The site on this putative TetR-family transcriptional regulator from Bifidobacterium poses a mixed chemical problem. A helix rich in carboxylates lies beside strands that offer hydrophobic side chains and backbone hydrogen-bonding groups, so an antibody Fv has to cover nonpolar surface while accommodating charges that would otherwise sit in water. Every structure and binding effect described here is a computational prediction, with no measurement behind it.

Target sequence: MNDSKIEAALDAAESDMQQAMKSSDVVALDRMISDDLVFTGVDGAAISKEDDLEAHRSGATHFERLDEVSRIVHASNGRNFTEVVADVATSEQGATRVARLKWHRDWEFIDGRWQVVKGSVALA

Starting Fv: VH: QVQLVQSGAEVKKPGASVKVSCKASGYTFTSFRIHWVRQAPGQGLEWIGYIILYDGKAYYNQKFKNRVTMTRDTSTSTAYMELSRLRSEDTAVYYCARRVFSIYGMVKYEVIWGQGTTLTVSS VL: DIQMTQSPSSLSASVGDRVTITCKASQSPGEDIKLTINWYQQKPGKAPKLLIYAASKLNSGVPSRFSGSGSGTDFTLTISPVQAEDFATYYCQQGFRRSATFGAGTKLELK

Computed backbone of the complex, before any changes:
Amino acid sequence: MNDSKIEAALDAAESDMQQAMKSSDVVALDRMISDDLVFTGVDGAAISKEDDLEAHRSGATHFERLDEVSRIVHASNGRNFTEVVADVATSEQGATRVARLKWHRDWEFIDGRWQVVKGSVALA
Amino acid sequence: QVQLVQSGAEVKKPGASVKVSCKASGYTFTSFRIHWVRQAPGQGLEWIGYIILYDGKAYYNQKFKNRVTMTRDTSTSTAYMELSRLRSEDTAVYYCARRVFSIYGMVKYEVIWGQGTTLTVSS
Amino acid sequence: DIQMTQSPSSLSASVGDRVTITCKASQSPGEDIKLTINWYQQKPGKAPKLLIYAASKLNSGVPSRFSGSGSGTDFTLTISPVQAEDFATYYCQQGFRRSATFGAGTKLELK
Repeated sequence: MNDSKIEAALDAAESDMQQAMKSSDVVALDRMISDDLVFTGVDGAAISKEDDLEAHRSGATHFERLDEVSRIVHASNGRNFTEVVADVATSEQGATRVARLKWHRDWEFIDGRWQVVKGSVALA
Repeated sequence: QVQLVQSGAEVKKPGASVKVSCKASGYTFTSFRIHWVRQAPGQGLEWIGYIILYDGKAYYNQKFKNRVTMTRDTSTSTAYMELSRLRSEDTAVYYCARRVFSIYGMVKYEVIWGQGTTLTVSS
Repeated sequence: DIQMTQSPSSLSASVGDRVTITCKASQSPGEDIKLTINWYQQKPGKAPKLLIYAASKLNSGVPSRFSGSGSGTDFTLTISPVQAEDFATYYCQQGFRRSATFGAGTKLELK
């Protein structure tokens, strides 16, 4: 698959990820996140796939608003990533905040689908 | 305010089993995962494993895999650790702990520990 | 499993000293093990207290005389200056994925 086709696939995968996050679609998130995920939260805490799914499933994390501001999709030299800046209204454990966040996601093609293997989120 | 309250001290003979409880009390459910850690007299901390309270899946330190079982009761927010075929070297204080974390920065990171449960294994 | 080798096992210091405690991980899978590195302080008869998480992040309420650093497999806890209340045992811990392991501990004693 050439870089142009990979770039289109990552673009679609990023859009699917954001929709799953907005709807807390744990089944979709489970398919799009590698079991070996290494993710860095805003405060530098390590977040596993199980942590993320538990937060969505329990309602401990919820997006009232997730509005993309910009997106970078990169597919070259075996390095496949997306970077997204978005304006959010996010609930965590009863506290709601409005913020601008930046996600970085490294994607790999595993078991016939694109999965996030590493990522981070920070204040933009 | 989140607290982890553990069951009381136990005295057991070699070959027996022990089941220690850890009840989450307070008003927050910031994590559904409980770790178990032990400390023998005069020794360091040793991780035993953790259980995910939501689905009951447990992950064990390989050293204990064949002797430890972790369970939970979701209706009471209580985790359990059972250690079988006890030996004198299992004499220790057993702690439960839970990580409080946030992905998006709304809750401060913290590790909350139970008060500890003393197990004495003597012949 | 990732093993944590902590050194020294004990050290003596005076109030006002700078001390450094080290931990070495047996491997660094994905080079992001540092995100899982915690440092704890423990006093006799009490549960451990979190000082540092993610190798370098100071926990809320912990004095700034505690600092953590490191990358790859090598991590340090620094206390400068040592205060009277800092005489205790210190543990590093990794929590990469579905495991956790502690260093053997470092007892900091009054000289």

Numbering is sequential along each chain, and binder residues are marked heavy or light. At the start, CDR-H3 lies across the strands, with heavy Y104 among target F63, L101, W103 and V121, while heavy R33 and R99 pair with target D51 on the helix. Each variant is made from the template, the best design so far, and compared with it.

Light A54L is predicted to be neutral. In CDR-L2, alanine only grazes target G44, whereas leucine rests against G44 and A45. Hydrogen bonds from heavy R99 and F101 to the target disappear, perhaps offsetting the added packing. The template stays as it is.

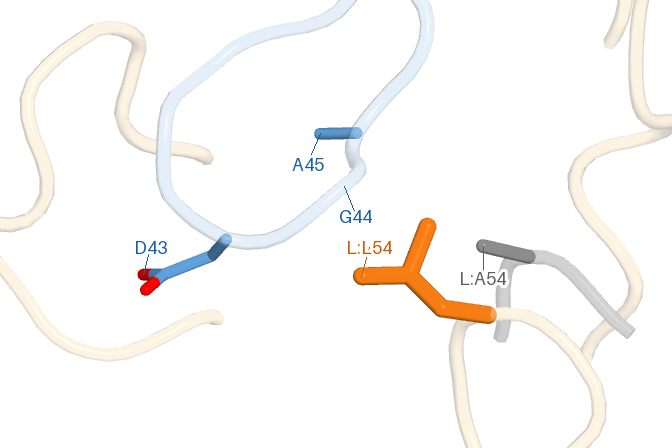
Light A54L beside target D43, G44 and A45, with the old side chain gray, the new one orange and target residues blue. Only one of the repeated predictions is pictured each time, with dashes for its possible hydrogen bonds; some don't hold up in repeat predictions, and the text doesn't count them.

Heavy T28Q also leaves predicted affinity about the same. The longer CDR-H1 side chain lies against target Q93, which threonine hardly reaches, but this contact appears to be worth little, and the mutation is not kept.

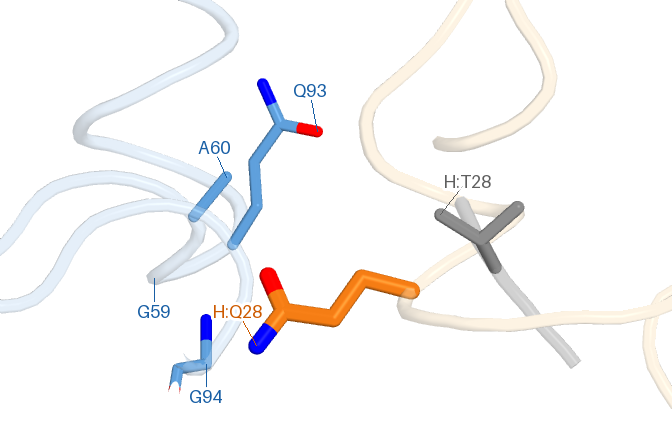
Heavy T28Q near target Q93 and G94.

Light R97K is favored by the calculation. In CDR-L3, arginine both leans on target D36 and forms a salt bridge with it, and lysine keeps the bridge. Elsewhere, the heavy Y104 backbone gains a hydrogen bond to target R97 and heavy M106 meets target A95, so the benefit may be indirect. This variant becomes the template.

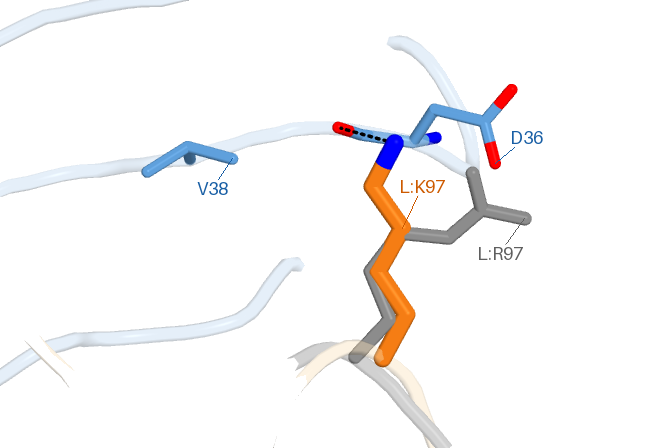
Light R97K with target D36 and V38.

Heavy Y54F is expected to hurt. Either ring at this CDR-H2 position sits against target R57 and S58, and the only contact lost is between heavy M106 and target A95. The local contacts do not explain the preference for the hydroxyl.

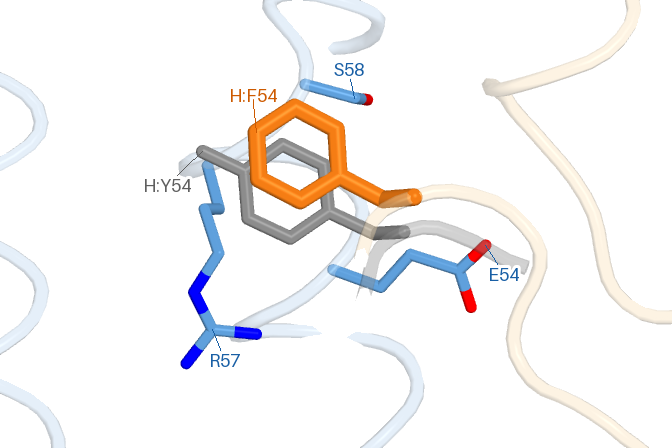
Heavy Y54F beside target E54, R57 and S58.

Predicted affinity is higher with heavy I52R. Isoleucine in CDR-H2 presents only hydrocarbon to target E50 and E54. Arginine preserves that packing and forms salt bridges with both, which probably accounts for the gain: the carboxylates it covers now have a counter-charge. The mutation joins light R97K in the template.

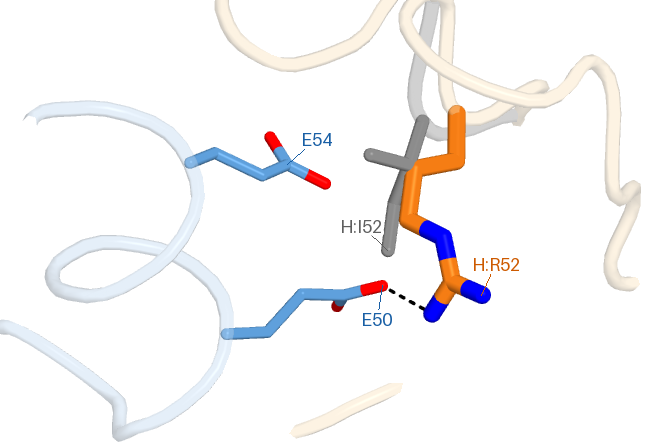
Heavy I52R with target E50 and E54.

The combination of heavy G105L, heavy M106P and light K97R is computed to be unfavorable. Leucine adds packing on target E92 and R97 but loses glycine's backbone hydrogen bond to the latter. Proline gives up methionine's broad contact with target T90, E92 and A95 through R97, and has no amide hydrogen to donate to E92. The light-chain reversion loses the salt bridge to target D36. Any of these could contribute.

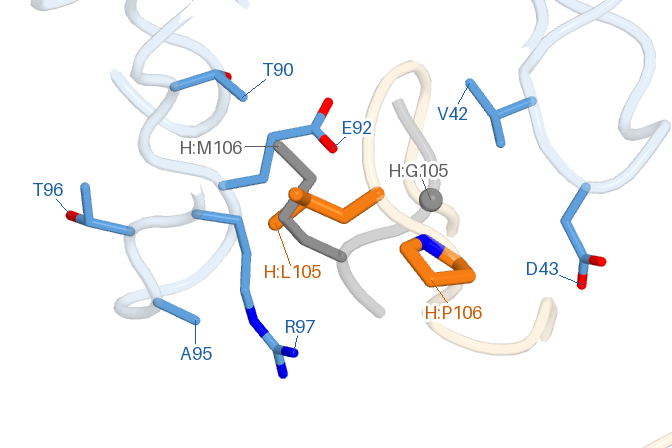
Heavy G105L and M106P near target T90, E92 and R97.

Heavy S31D is predicted to be deleterious. Both serine and aspartate in CDR-H1 make only glancing contact with target E54, S58 and A60. With no direct interaction lost, repulsion from the acidic helix is a plausible cause.

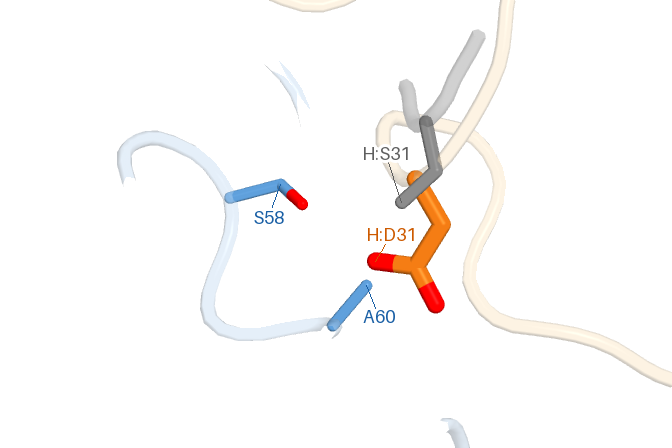
Heavy S31D near target S58 and A60.

With heavy R33I, predicted affinity is far lower. This CDR-H1 arginine bridges to target E50 and D51, while isoleucine is uncharged and scarcely reaches them. The pairing of light K97 with target D36 also goes. New contacts from neighboring heavy residues do not compensate, suggesting that the helix needs a positive charge here.

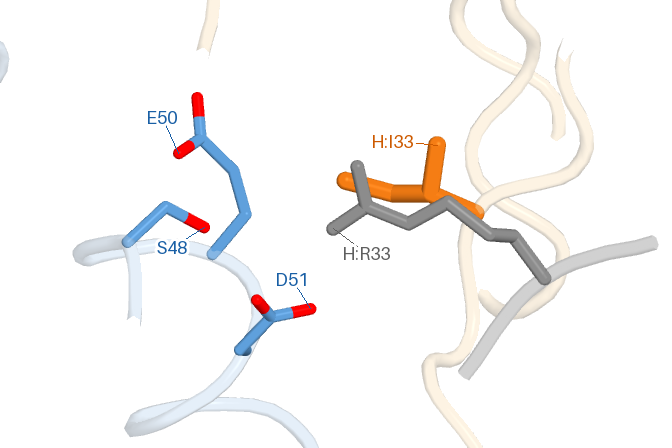
Heavy R33I with target S48, E50 and D51.

Heavy Y54V, Y59E and F101I together are disfavored by the calculation. Valine trades tyrosine's contact with target R57 for one with E54. Glutamate loses a faint contact with target E50 and may be repelled by it. Isoleucine retains phenylalanine's contacts with target I47, D51 and Q93, though the cost cannot be divided among the mutations.

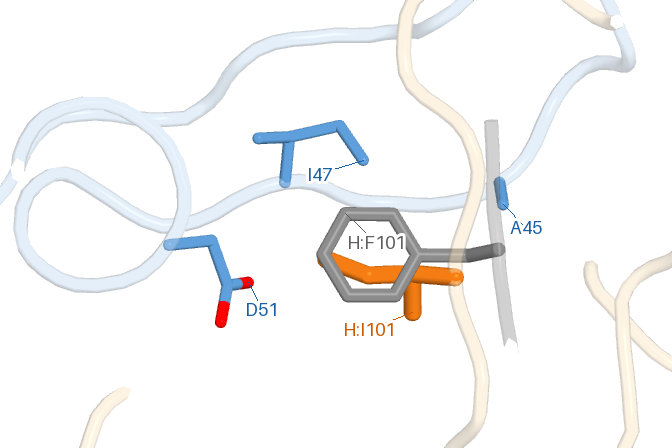
Heavy F101I beside target A45, I47 and D51.

Combining heavy R99L, F101K and I103T is expected to hurt badly. Leucine loses arginine's salt bridge to target D51 and its hydrogen bond to the A46 backbone. Lysine pairs with D51 instead, but neither it nor threonine keeps the packing on target I47. The pose shifts, and the backbone pairing with target V42 passes from heavy position 103 to Y104. A replacement salt bridge seems insufficient to hold CDR-H3 in place.

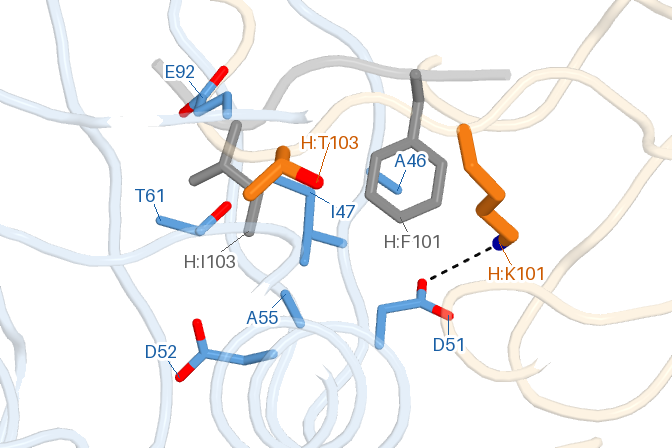
Heavy I103T and F101K among target I47, D51, T61 and E92.

Heavy G105F is computed to be strongly unfavorable. Glycine interacts through its backbone alone, while the ring adds packing on target T90, R97, A99 and L101. However, the binder moves, and heavy R99 and F101 lose their hydrogen bonds to target A46 and Q93. The likely reading is that bulk fits here only by displacing the rest of the interface.

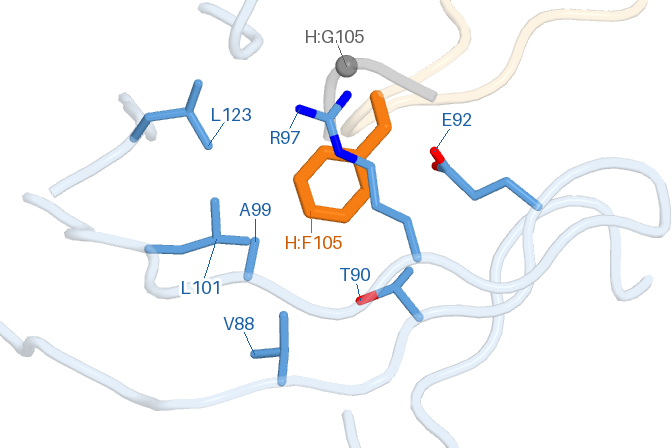
Heavy G105F with target T90, R97, A99 and L101.

Heavy F101N lowers predicted affinity. Asparagine still touches target I47 and replaces the ring's packing on D51 with a hydrogen bond, but the backbone bond to target Q93 goes, as do hydrogen bonds from heavy R99 and light Y53. A small polar group apparently fills this space less well than phenylalanine.

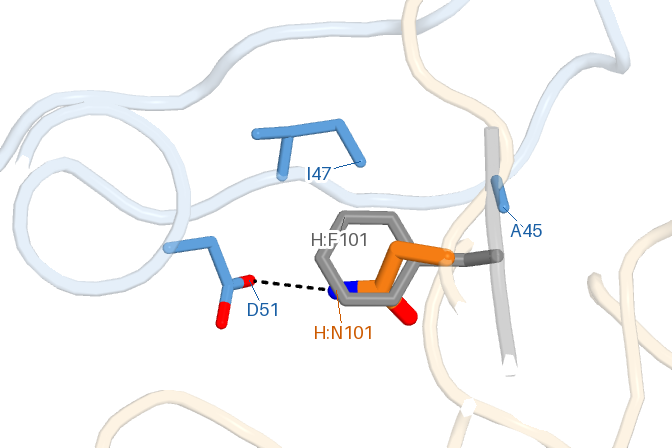
Heavy F101N beside target A45, I47 and D51.

The variant carrying heavy Y54L, I103L and Y104G is predicted to be deleterious. Heavy L54 still meets target R57, and heavy L103 reaches additional residues but loses the backbone pairing with target V42. Glycine vacates the pocket that tyrosine fills among target F63, L101, W103 and V121. That lost burial is a likely cause, although it is not tested alone.

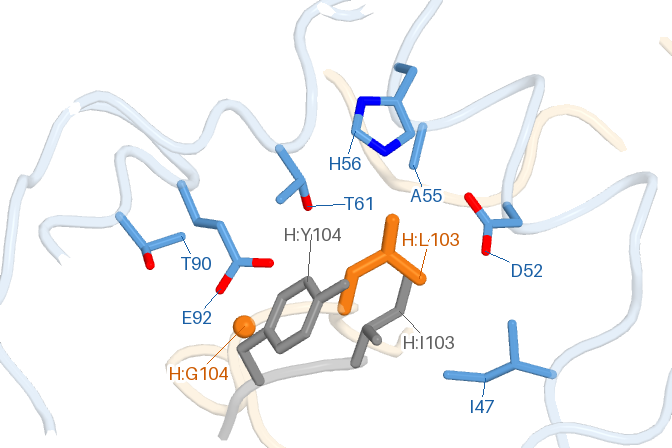
Heavy I103L and Y104G near target I47, A55, T61 and E92.

The calculation disfavors light E31K. The CDR-L1 glutamate has no persistent contact with the target, whereas lysine lies against target D36 and V38 without forming a salt bridge. These contacts do not explain the decline, but they caution against assuming that any positive charge near an acid helps.

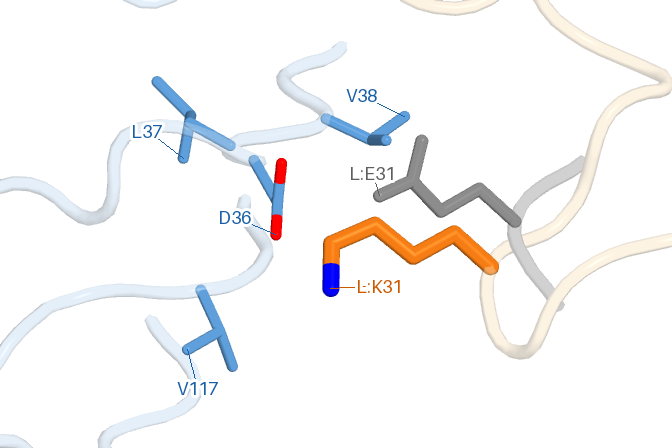
Light E31K near target D36 and V38.

Heavy Y109R, light L35A and light K97R are together predicted to be beneficial. Heavy R109 exchanges tyrosine's packing on target A45 for a salt bridge with D43. Light A35 keeps leucine's contact with target A46, adds A45 and pairs backbone to backbone with A46, perhaps because a smaller side chain lets CDR-L1 approach. Light R97 keeps the bridge to target D36 and adds a hydrogen bond to its backbone. Some contacts are lost, including the bond from heavy R99 to target A46. No single mutation can be credited, and all three enter the template.

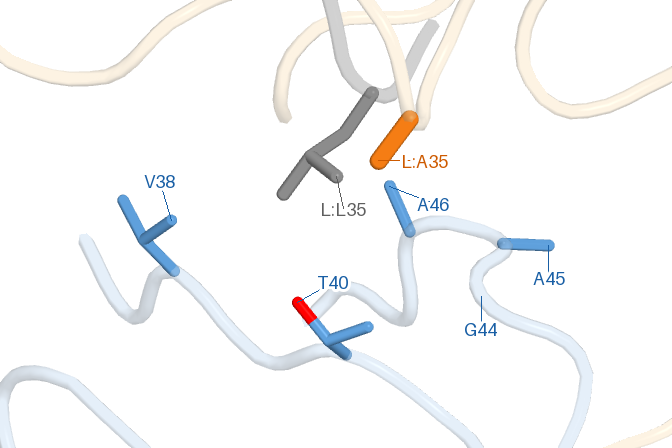
Light L35A with target G44, A45 and A46.

Heavy V107G is computed to be neutral. Valine's packing on target Q93 largely disappears, while the heavy K108 backbone gains a hydrogen bond to the same residue. The side chain seems dispensable, but the template retains it.

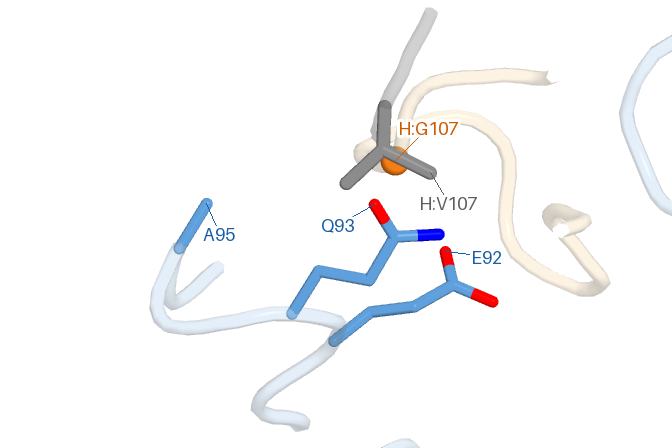
Heavy V107G beside target E92, Q93 and A95.

Heavy F101W is expected to hurt. Tryptophan rests on target D51 as phenylalanine does and adds a backbone hydrogen bond to target Q93, so the contacts give no clear reason. Since asparagine also fares worse, the position may select for phenylalanine's size and shape.

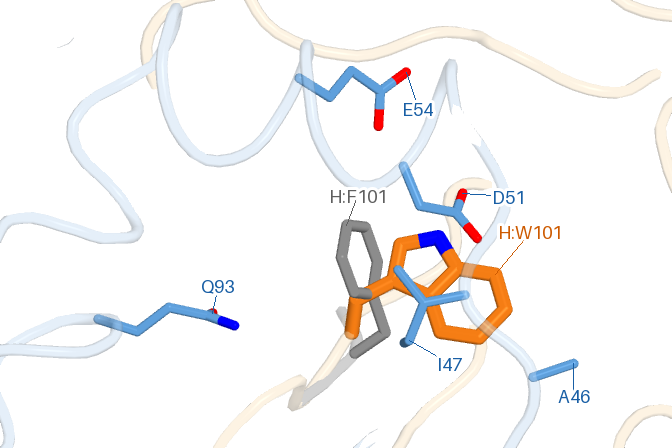
Heavy F101W with target I47, D51 and Q93.

The best design overall carries heavy I52R, heavy Y109R and light L35A, with light position 97 back at its original arginine. Its predicted affinity is far higher than that of the start, and its interface is modelled with confidence.

Its sequence: VH: QVQLVQSGAEVKKPGASVKVSCKASGYTFTSFRIHWVRQAPGQGLEWIGYIRLYDGKAYYNQKFKNRVTMTRDTSTSTAYMELSRLRSEDTAVYYCARRVFSIYGMVKREVIWGQGTTLTVSS VL: DIQMTQSPSSLSASVGDRVTITCKASQSPGEDIKATINWYQQKPGKAPKLLIYAASKLNSGVPSRFSGSGSGTDFTLTISPVQAEDFATYYCQQGFRRSATFGAGTKLELK

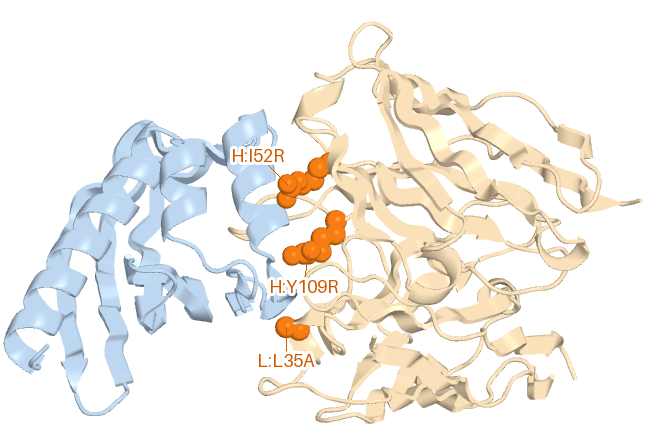
The whole complex, with the target pale blue, the binder pale orange and the side chains that differ from the start as orange spheres.

The predictions favor positive side chains placed where they can pair directly with the target's carboxylates. Heavy R33, R52 and R99 serve target E50, D51 and E54 on the helix, with single mutations supporting the first two. Target D36 accepts lysine or arginine at light 97, with lysine preferred when compared alone. Heavy R109 at target D43 and a small light A35 against the A46 backbone are favored as part of a group.

Along the strands, the calculation favors CDR-H3 with heavy I103 paired to target V42, heavy Y104 in the hydrophobic pocket, and heavy G105 and M106 offering their backbones to target E92. On the helix side, it prefers phenylalanine at heavy 101 and tyrosine at heavy 54. It argues against bulk at heavy 105, an acid at heavy 31 and loss of the charge at heavy 33. Extra packing alone is a poor guide to predicted affinity, especially when it comes with a shifted pose or lost backbone hydrogen bonds.